Biochemist: What surface of the target, an RTX toxin-activating lysine-acyltransferase from Pseudomonadota, does the nanobody cover?

The target sequence is: MSDIDLYAGIGYALELLARSDYHRAFPASPYIAVEILPPLNRGQFRFYLADDHVPQGMVTWAWLDGAVEEEILQTCRALHAHEWNCGPCLFINDFIAPHGNSRAVIHDLKSCGFLTERVSGIRRHRDGSLRCVKNSRVRLGQPPGSRQSSKTMR

The starting nanobody is: QVQLVESGGGLVQAGGSLRLSCAASGRTDIILQMGWFRQAPGKERDIVAAISMRRDFTYYADSVKGRFTISRDNAKNTVYLQMNSLKPEDTAVYYCNALLSGLVNLSNSNSWGQGTQVTVSS

The predicted pose of the binder on its target:
Amino acid sequence: MSDIDLYAGIGYALELLARSDYHRAFPASPYIAVEILPPLNRGQFRFYLADDHVPQGMVTWAWLDGAVEEEILQTCRALHAHEWNCGPCLFINDFIAPHGNSRAVIHDLKSCGFLTERVSGIRRHRDGSLRCVKNSRVRLGQPPGSRQSSKTMR
Amino acid sequence: QVQLVESGGGLVQAGGSLRLSCAASGRTDIILQMGWFRQAPGKERDIVAAISMRRDFTYYADSVKGRFTISRDNAKNTVYLQMNSLKPEDTAVYYCNALLSGLVNLSNSNSWGQGTQVTVSS
């Protein structure tokens, strides 16, 4: 990843964090260091832009070892830097769509062909408490123009 | 922006073999994974096989394990699907797909090829 791509990614992340009611409660500098830079440096991210290049959302993910995944889902701790690509289990770390674009981001994730037998992730309430734990089998590829099929990614 | 071009489809008798190719061009540095999906008439598109471009990982659907092999040539930004012991049930349009990192436009985020027809007779 070039230096320009990394800096643009940090800028996009900062804007989305500031506009997210949930994420603005976190100190930005530690959040970027722990939650944003590792997936950006590994290319394990997507930013969703509008036609005017304004960021509308982002997703970051990790590939976890089974034991690490179990620990994260149970304790809700942050990933250590070495854990972002340590196994075969897809874990959605951050999903940010502060302007109501969550349907569009979810549609893109279902269309882009992630290969996994299951997907996990942690959702939190605005006060930081655990909202839900997802662990479901997901088929993420849909052809252009295909009618959606309500699969397990929830 | 990534373009995917499939080739190698065609008509083959049951028990035969075909080799599909998918060449990627454009921003190939952001490709994390490439794979093959197929869609038979009247059915939904299903995954066939995939390979990570950055990890040592491959995946095969149960229906093709032992018969199909996915491989990559990173120098050519190309993935291959070797299909052996073909059955009539393998008849479908085969689509190449690339999982991308980075920046996407919400109005145009498609990462699929146009498809190549595979027909297995008898």

Structural biologist: It covers an exposed strand, target Phe45 to Leu49, with neighboring helices and the loop around Leu115. Numbering is sequential along each chain, without an antibody scheme. Every effect comes from a model's rating of a predicted interface, so structures and outcomes are computed, not measured.

Biochemist: The first round pairs two nanobody swaps, R54S in CDR2 and L106P in CDR3. What happens?

Structural biologist: The pair scores below the start, with no reliable placement. Arg54 had hydrogen-bonded to the target's Arg42 backbone, while Leu106 lay against target Tyr48, Gln56 and Ala104 and paired backbones with Leu49. Proline lacks an amide hydrogen for such pairing, but neither swap can be singled out.

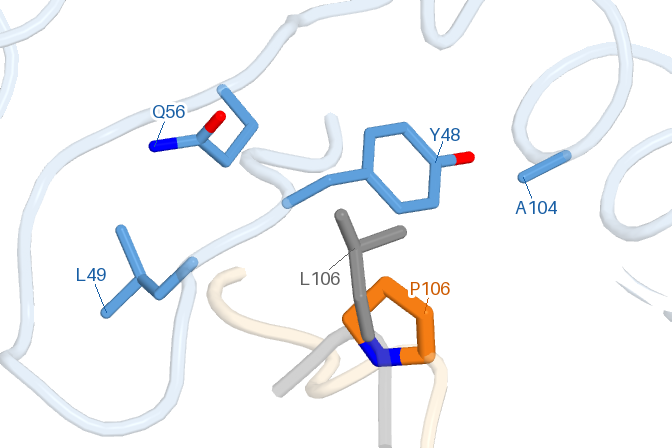
L106P near target Tyr48, Leu49, Gln56 and Ala104, with the old side chain gray, the new orange and target residues blue. Here and below, any dashes link polar atoms that lie close in one sampled model; a bond that most other predictions lack is treated as absent in the text.

Biochemist: What about G102A, in CDR3?

Structural biologist: The calculation disfavors it, and the binding position becomes uncertain. Gly102 forms backbone hydrogen bonds with target Phe45 and Phe47. Even a methyl group may crowd that close approach or restrict the loop's shape.

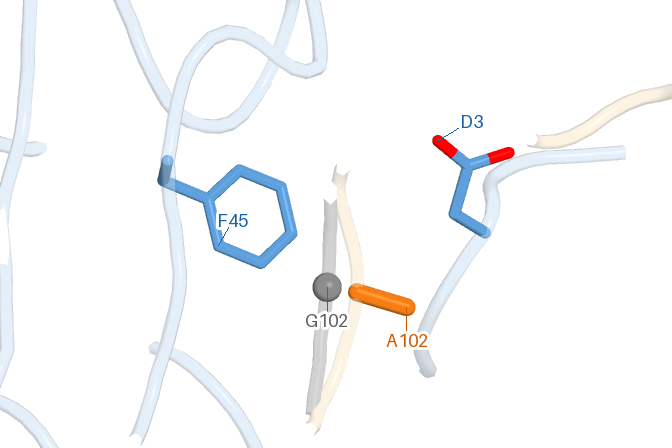
G102A beside target Asp3 and Phe45.

Biochemist: And G102D?

Structural biologist: Another predicted loss, again without a trustworthy pose. Aspartate brings bulk and charge where glycine met the target strand with backbone alone. The starting design remains the parent.

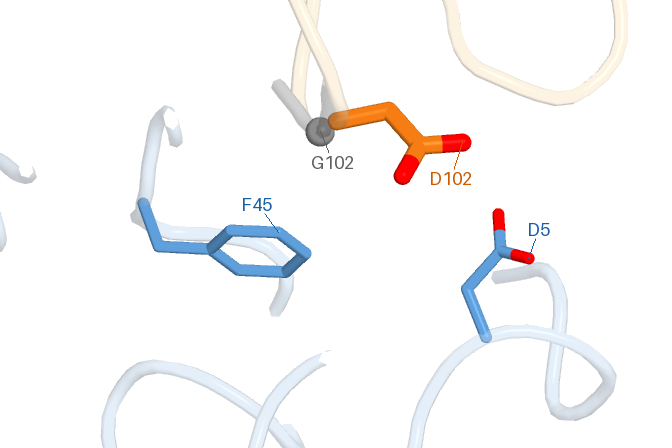
G102D beside target Asp5 and Phe45.

Biochemist: How does L99F fare, also in CDR3?

Structural biologist: It scores far above the parent and replaces it. Leucine touched target Cys112 and Phe114; phenylalanine reaches Arg46, Leu109, Cys112 and Gly113. The broad ring probably fills the space between strand and helix better. Nanobody Phe37 and Trp112 also settle against target Cys112, although nanobody Asp46 loses its salt bridge to Arg139.

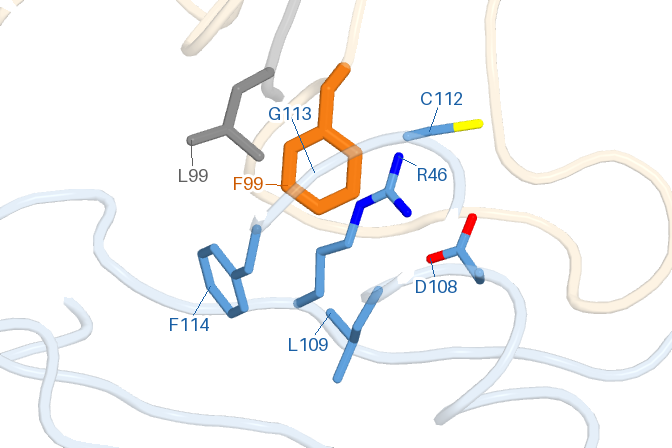
L99F among target Arg46, Leu109, Cys112 and Gly113.

Biochemist: With Phe99 in place, what does R54G do?

Structural biologist: It is predicted to bind much more weakly. The hydrogen bond to target Arg42 disappears, glycine finds no stable contact, and the nanobody shifts, taking its Gln33 and Phe37 off target Cys112. Added flexibility in CDR2 could be responsible.

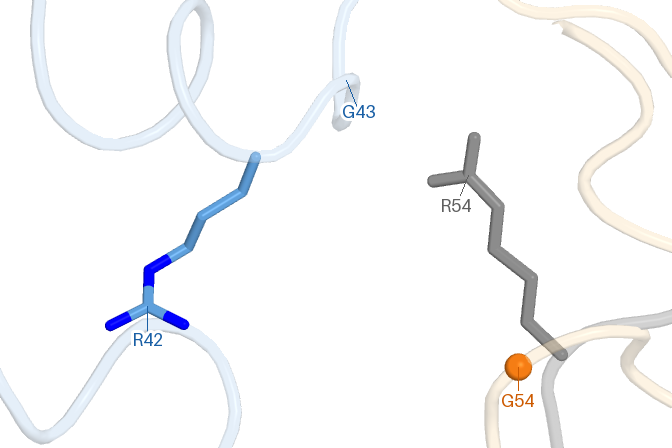
R54G near target Arg42 and Gly43.

Biochemist: The next round combines L103I and S109P in CDR3. What comes out?

Structural biologist: A predicted gain, so both enter the parent. Ile103 keeps leucine's contacts with target Tyr12 and Phe47 and adds Leu49. Pro109 retains serine's backbone hydrogen bond to target Arg46, and trades a hydrogen bond to Asp108 for packing against Asp108 and Tyr48. Proline may also stiffen the loop, but this round cannot divide the credit.

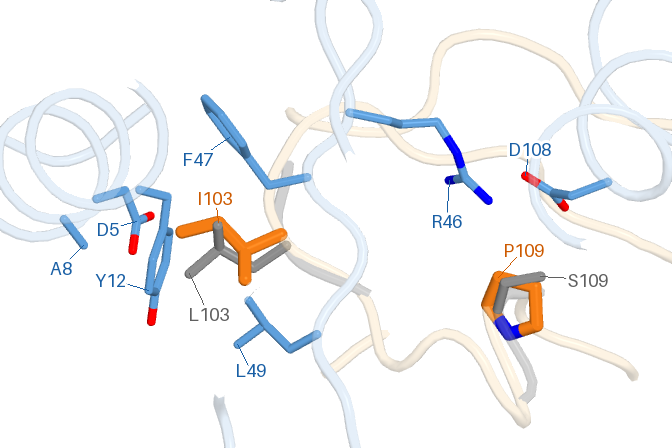
L103I and S109P with target Tyr12, Arg46, Phe47, Leu49 and Asp108.

Biochemist: What about Q33E, in CDR1?

Structural biologist: It is inferior by the score. Glutamine hydrogen-bonded to the target's Cys112 backbone; glutamate instead bonds to the backbone of Phe114 and Leu115 and rests against both, while nanobody Tyr59 loses Leu115. Sheltering a charge beside those nonpolar residues may cost more than the new bonds repay.

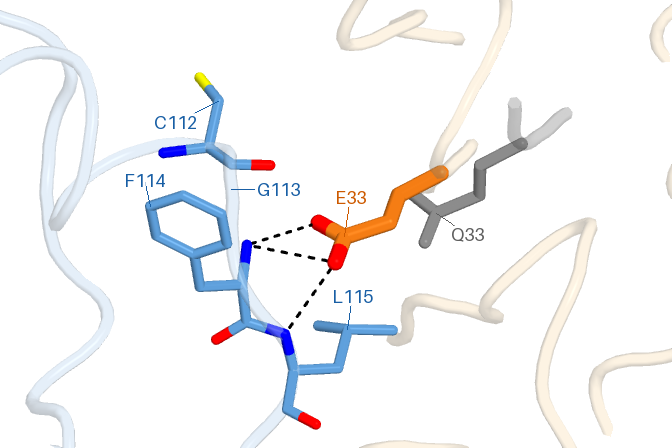
Q33E beside target Cys112, Phe114 and Leu115.

Biochemist: Suppose I103L restores the original leucine?

Structural biologist: The score is essentially level, and Ile103 stays. Leucine still meets target Tyr12 and Phe47 but misses Leu49, and nanobody Ser107 loses its hydrogen bond to Asp51. Either side chain seems to suit this hydrophobic patch, which points to Pro109 as the source of the earlier gain.

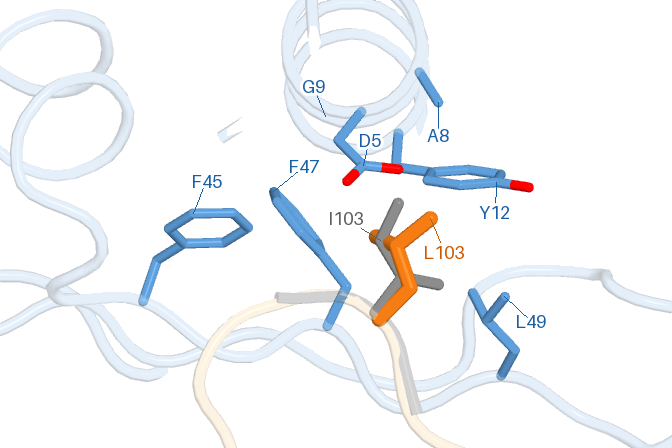
I103L with target Tyr12, Phe47 and Leu49.

Biochemist: How does P109Y compare?

Structural biologist: It falls far below the parent in score. Tyrosine keeps the backbone bond to target Arg46, touches Asp108 and adds a hydrogen bond to His107, but gives up Tyr48. Next door, nanobody Asn110 loses its hold on Arg46, Asp108 and Cys112. The larger ring probably disturbs a turn that compact proline supports.

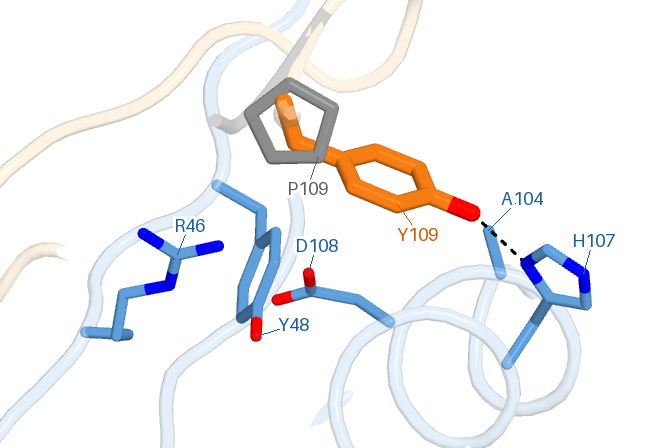
P109Y among target Arg46, Tyr48, His107 and Asp108.

Biochemist: What does G102L give?

Structural biologist: A large predicted loss. Leucine lies against target Phe47 and Leu49, but glycine's backbone bonds to Phe45 and Phe47 are gone, and nanobody Pro109 leaves Tyr48. Making room for the side chain seems to pull the loop out of position.

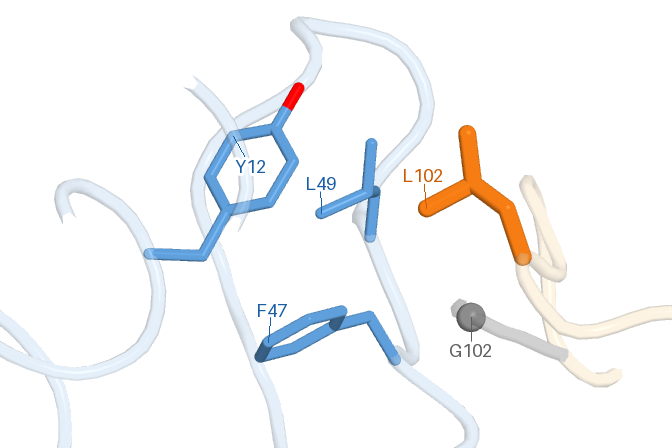
G102L near target Tyr12, Phe47 and Leu49, with the old binder laid onto the new pose.

Biochemist: And F99R?

Structural biologist: The calculation strongly disfavors it. Arginine forms a salt bridge with target Asp108 and a hydrogen bond to Ser111, but loses the ring's packing on Cys112 and puts positive charge near target Arg46. Repulsion and poorer nonpolar packing likely outweigh the polar additions.

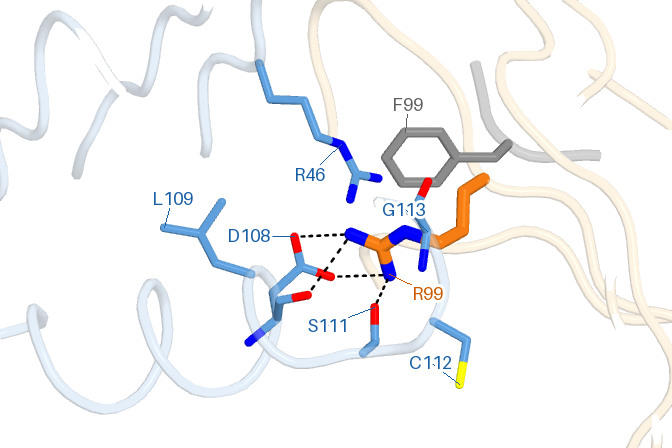
F99R among target Arg46, Asp108, Ser111 and Cys112.

Biochemist: What happens with S107K, in CDR3?

Structural biologist: The prediction hardly moves, so the parent stands. Serine's hydrogen bond to target Asp51 becomes a salt bridge with some packing. Water may compete for this loop residue, leaving the two arrangements similar in value.

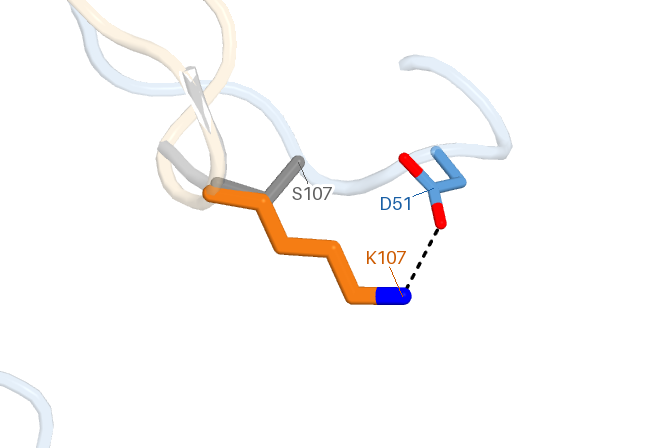
S107K beside target Asp51.

Biochemist: Back in CDR2, what about R54N?

Structural biologist: It scores about even and is not carried forward. Like glycine, asparagine loses the bond to target Arg42 and has no lasting contact. That bond therefore looks dispensable, and glycine's penalty more likely reflects its effect on the loop.

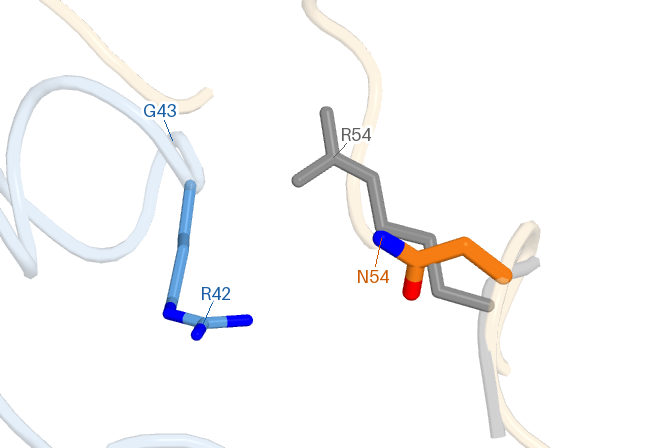
R54N near target Arg42 and Gly43.

Biochemist: How does G102V do?

Structural biologist: It is far inferior by the score. The backbone bonds to target Phe45 and Phe47 survive, though nanobody Pro109 again loses Tyr48. The contacts explain little of so large a drop. With alanine, aspartate and leucine also disfavored, I infer that this spot needs glycine's small size or backbone freedom.

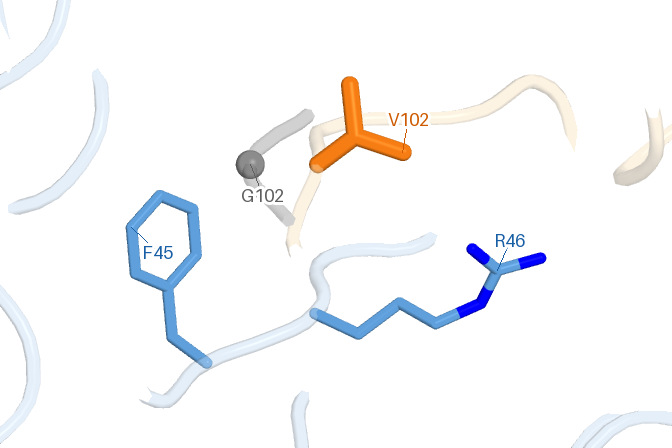
G102V beside target Phe45 and Arg46.

Biochemist: What about F57A, in CDR2?

Structural biologist: It is predicted to bind more tightly and becomes the parent. Phenylalanine only grazed target Leu115, and alanine just brushes Thr116 and Glu117. The benefit appears indirect: nanobody Leu32 now meets Phe114, and Gln33 bonds to the backbone of Phe114 and Leu115. Removing the ring may let CDR1 settle closer, although the hydrogen bonds from nanobody Arg54 to Arg42 and Ser107 to Asp51 lapse.

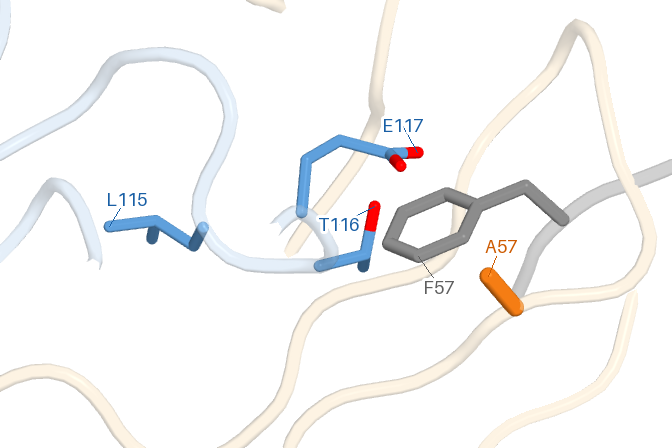
F57A near target Leu115, Thr116 and Glu117.

Biochemist: And S52D, in the same loop?

Structural biologist: That swap scores below the parent. Serine sits lightly by target Thr116 and Glu117; aspartate makes only slight contact with Trp63 and Leu115. Nanobody Leu32 and Gln33 lose the contacts they just gained. Repulsion from Glu117 might push the loop aside, though such faint contacts leave the cause uncertain.

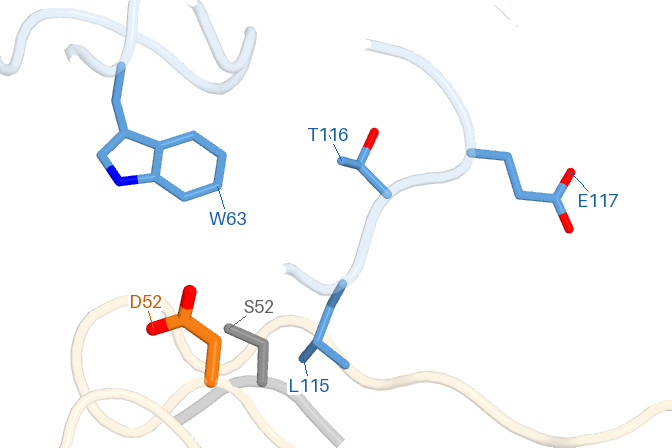
S52D near target Trp63, Leu115, Thr116 and Glu117.

Biochemist: Which design comes out best overall?

Structural biologist: The one carrying F57A, L99F, L103I and S109P. It scores far above the start, and its interface is confidently predicted.

Its sequence is: QVQLVESGGGLVQAGGSLRLSCAASGRTDIILQMGWFRQAPGKERDIVAAISMRRDATYYADSVKGRFTISRDNAKNTVYLQMNSLKPEDTAVYYCNAFLSGIVNLSNPNSWGQGTQVTVSS

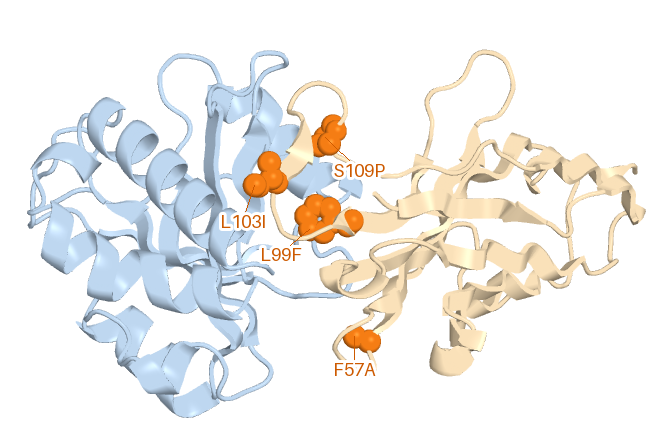
The whole final complex, target pale blue and binder pale orange, with side chains that differ from the start as orange spheres.

Biochemist: So what does this target want from a binder?

Structural biologist: The predictions favor a CDR3 that pairs its backbone with target Phe45, Phe47 and Leu49 through nanobody Gly102, Val104 and Leu106. Around that pairing, they favor phenylalanine at nanobody position 99 against target Leu109 and Cys112, isoleucine or leucine at 103 against Tyr12 and Phe47, and proline at 109 against Tyr48, with nanobody Asn110 bonding to Arg46 and Asp108. Near the target's Leu115 loop, they prefer neutral glutamine at nanobody position 33, serine at 52 and small alanine at 57.

Nanobody position 107 tolerates serine or lysine, and 54 arginine or asparagine. The calculation argues against replacing Gly102, and against glycine at 54, arginine at 99, tyrosine at 109 and acidic residues at 33 or 52. Proline at 106 is suspect, though it appears only alongside another swap.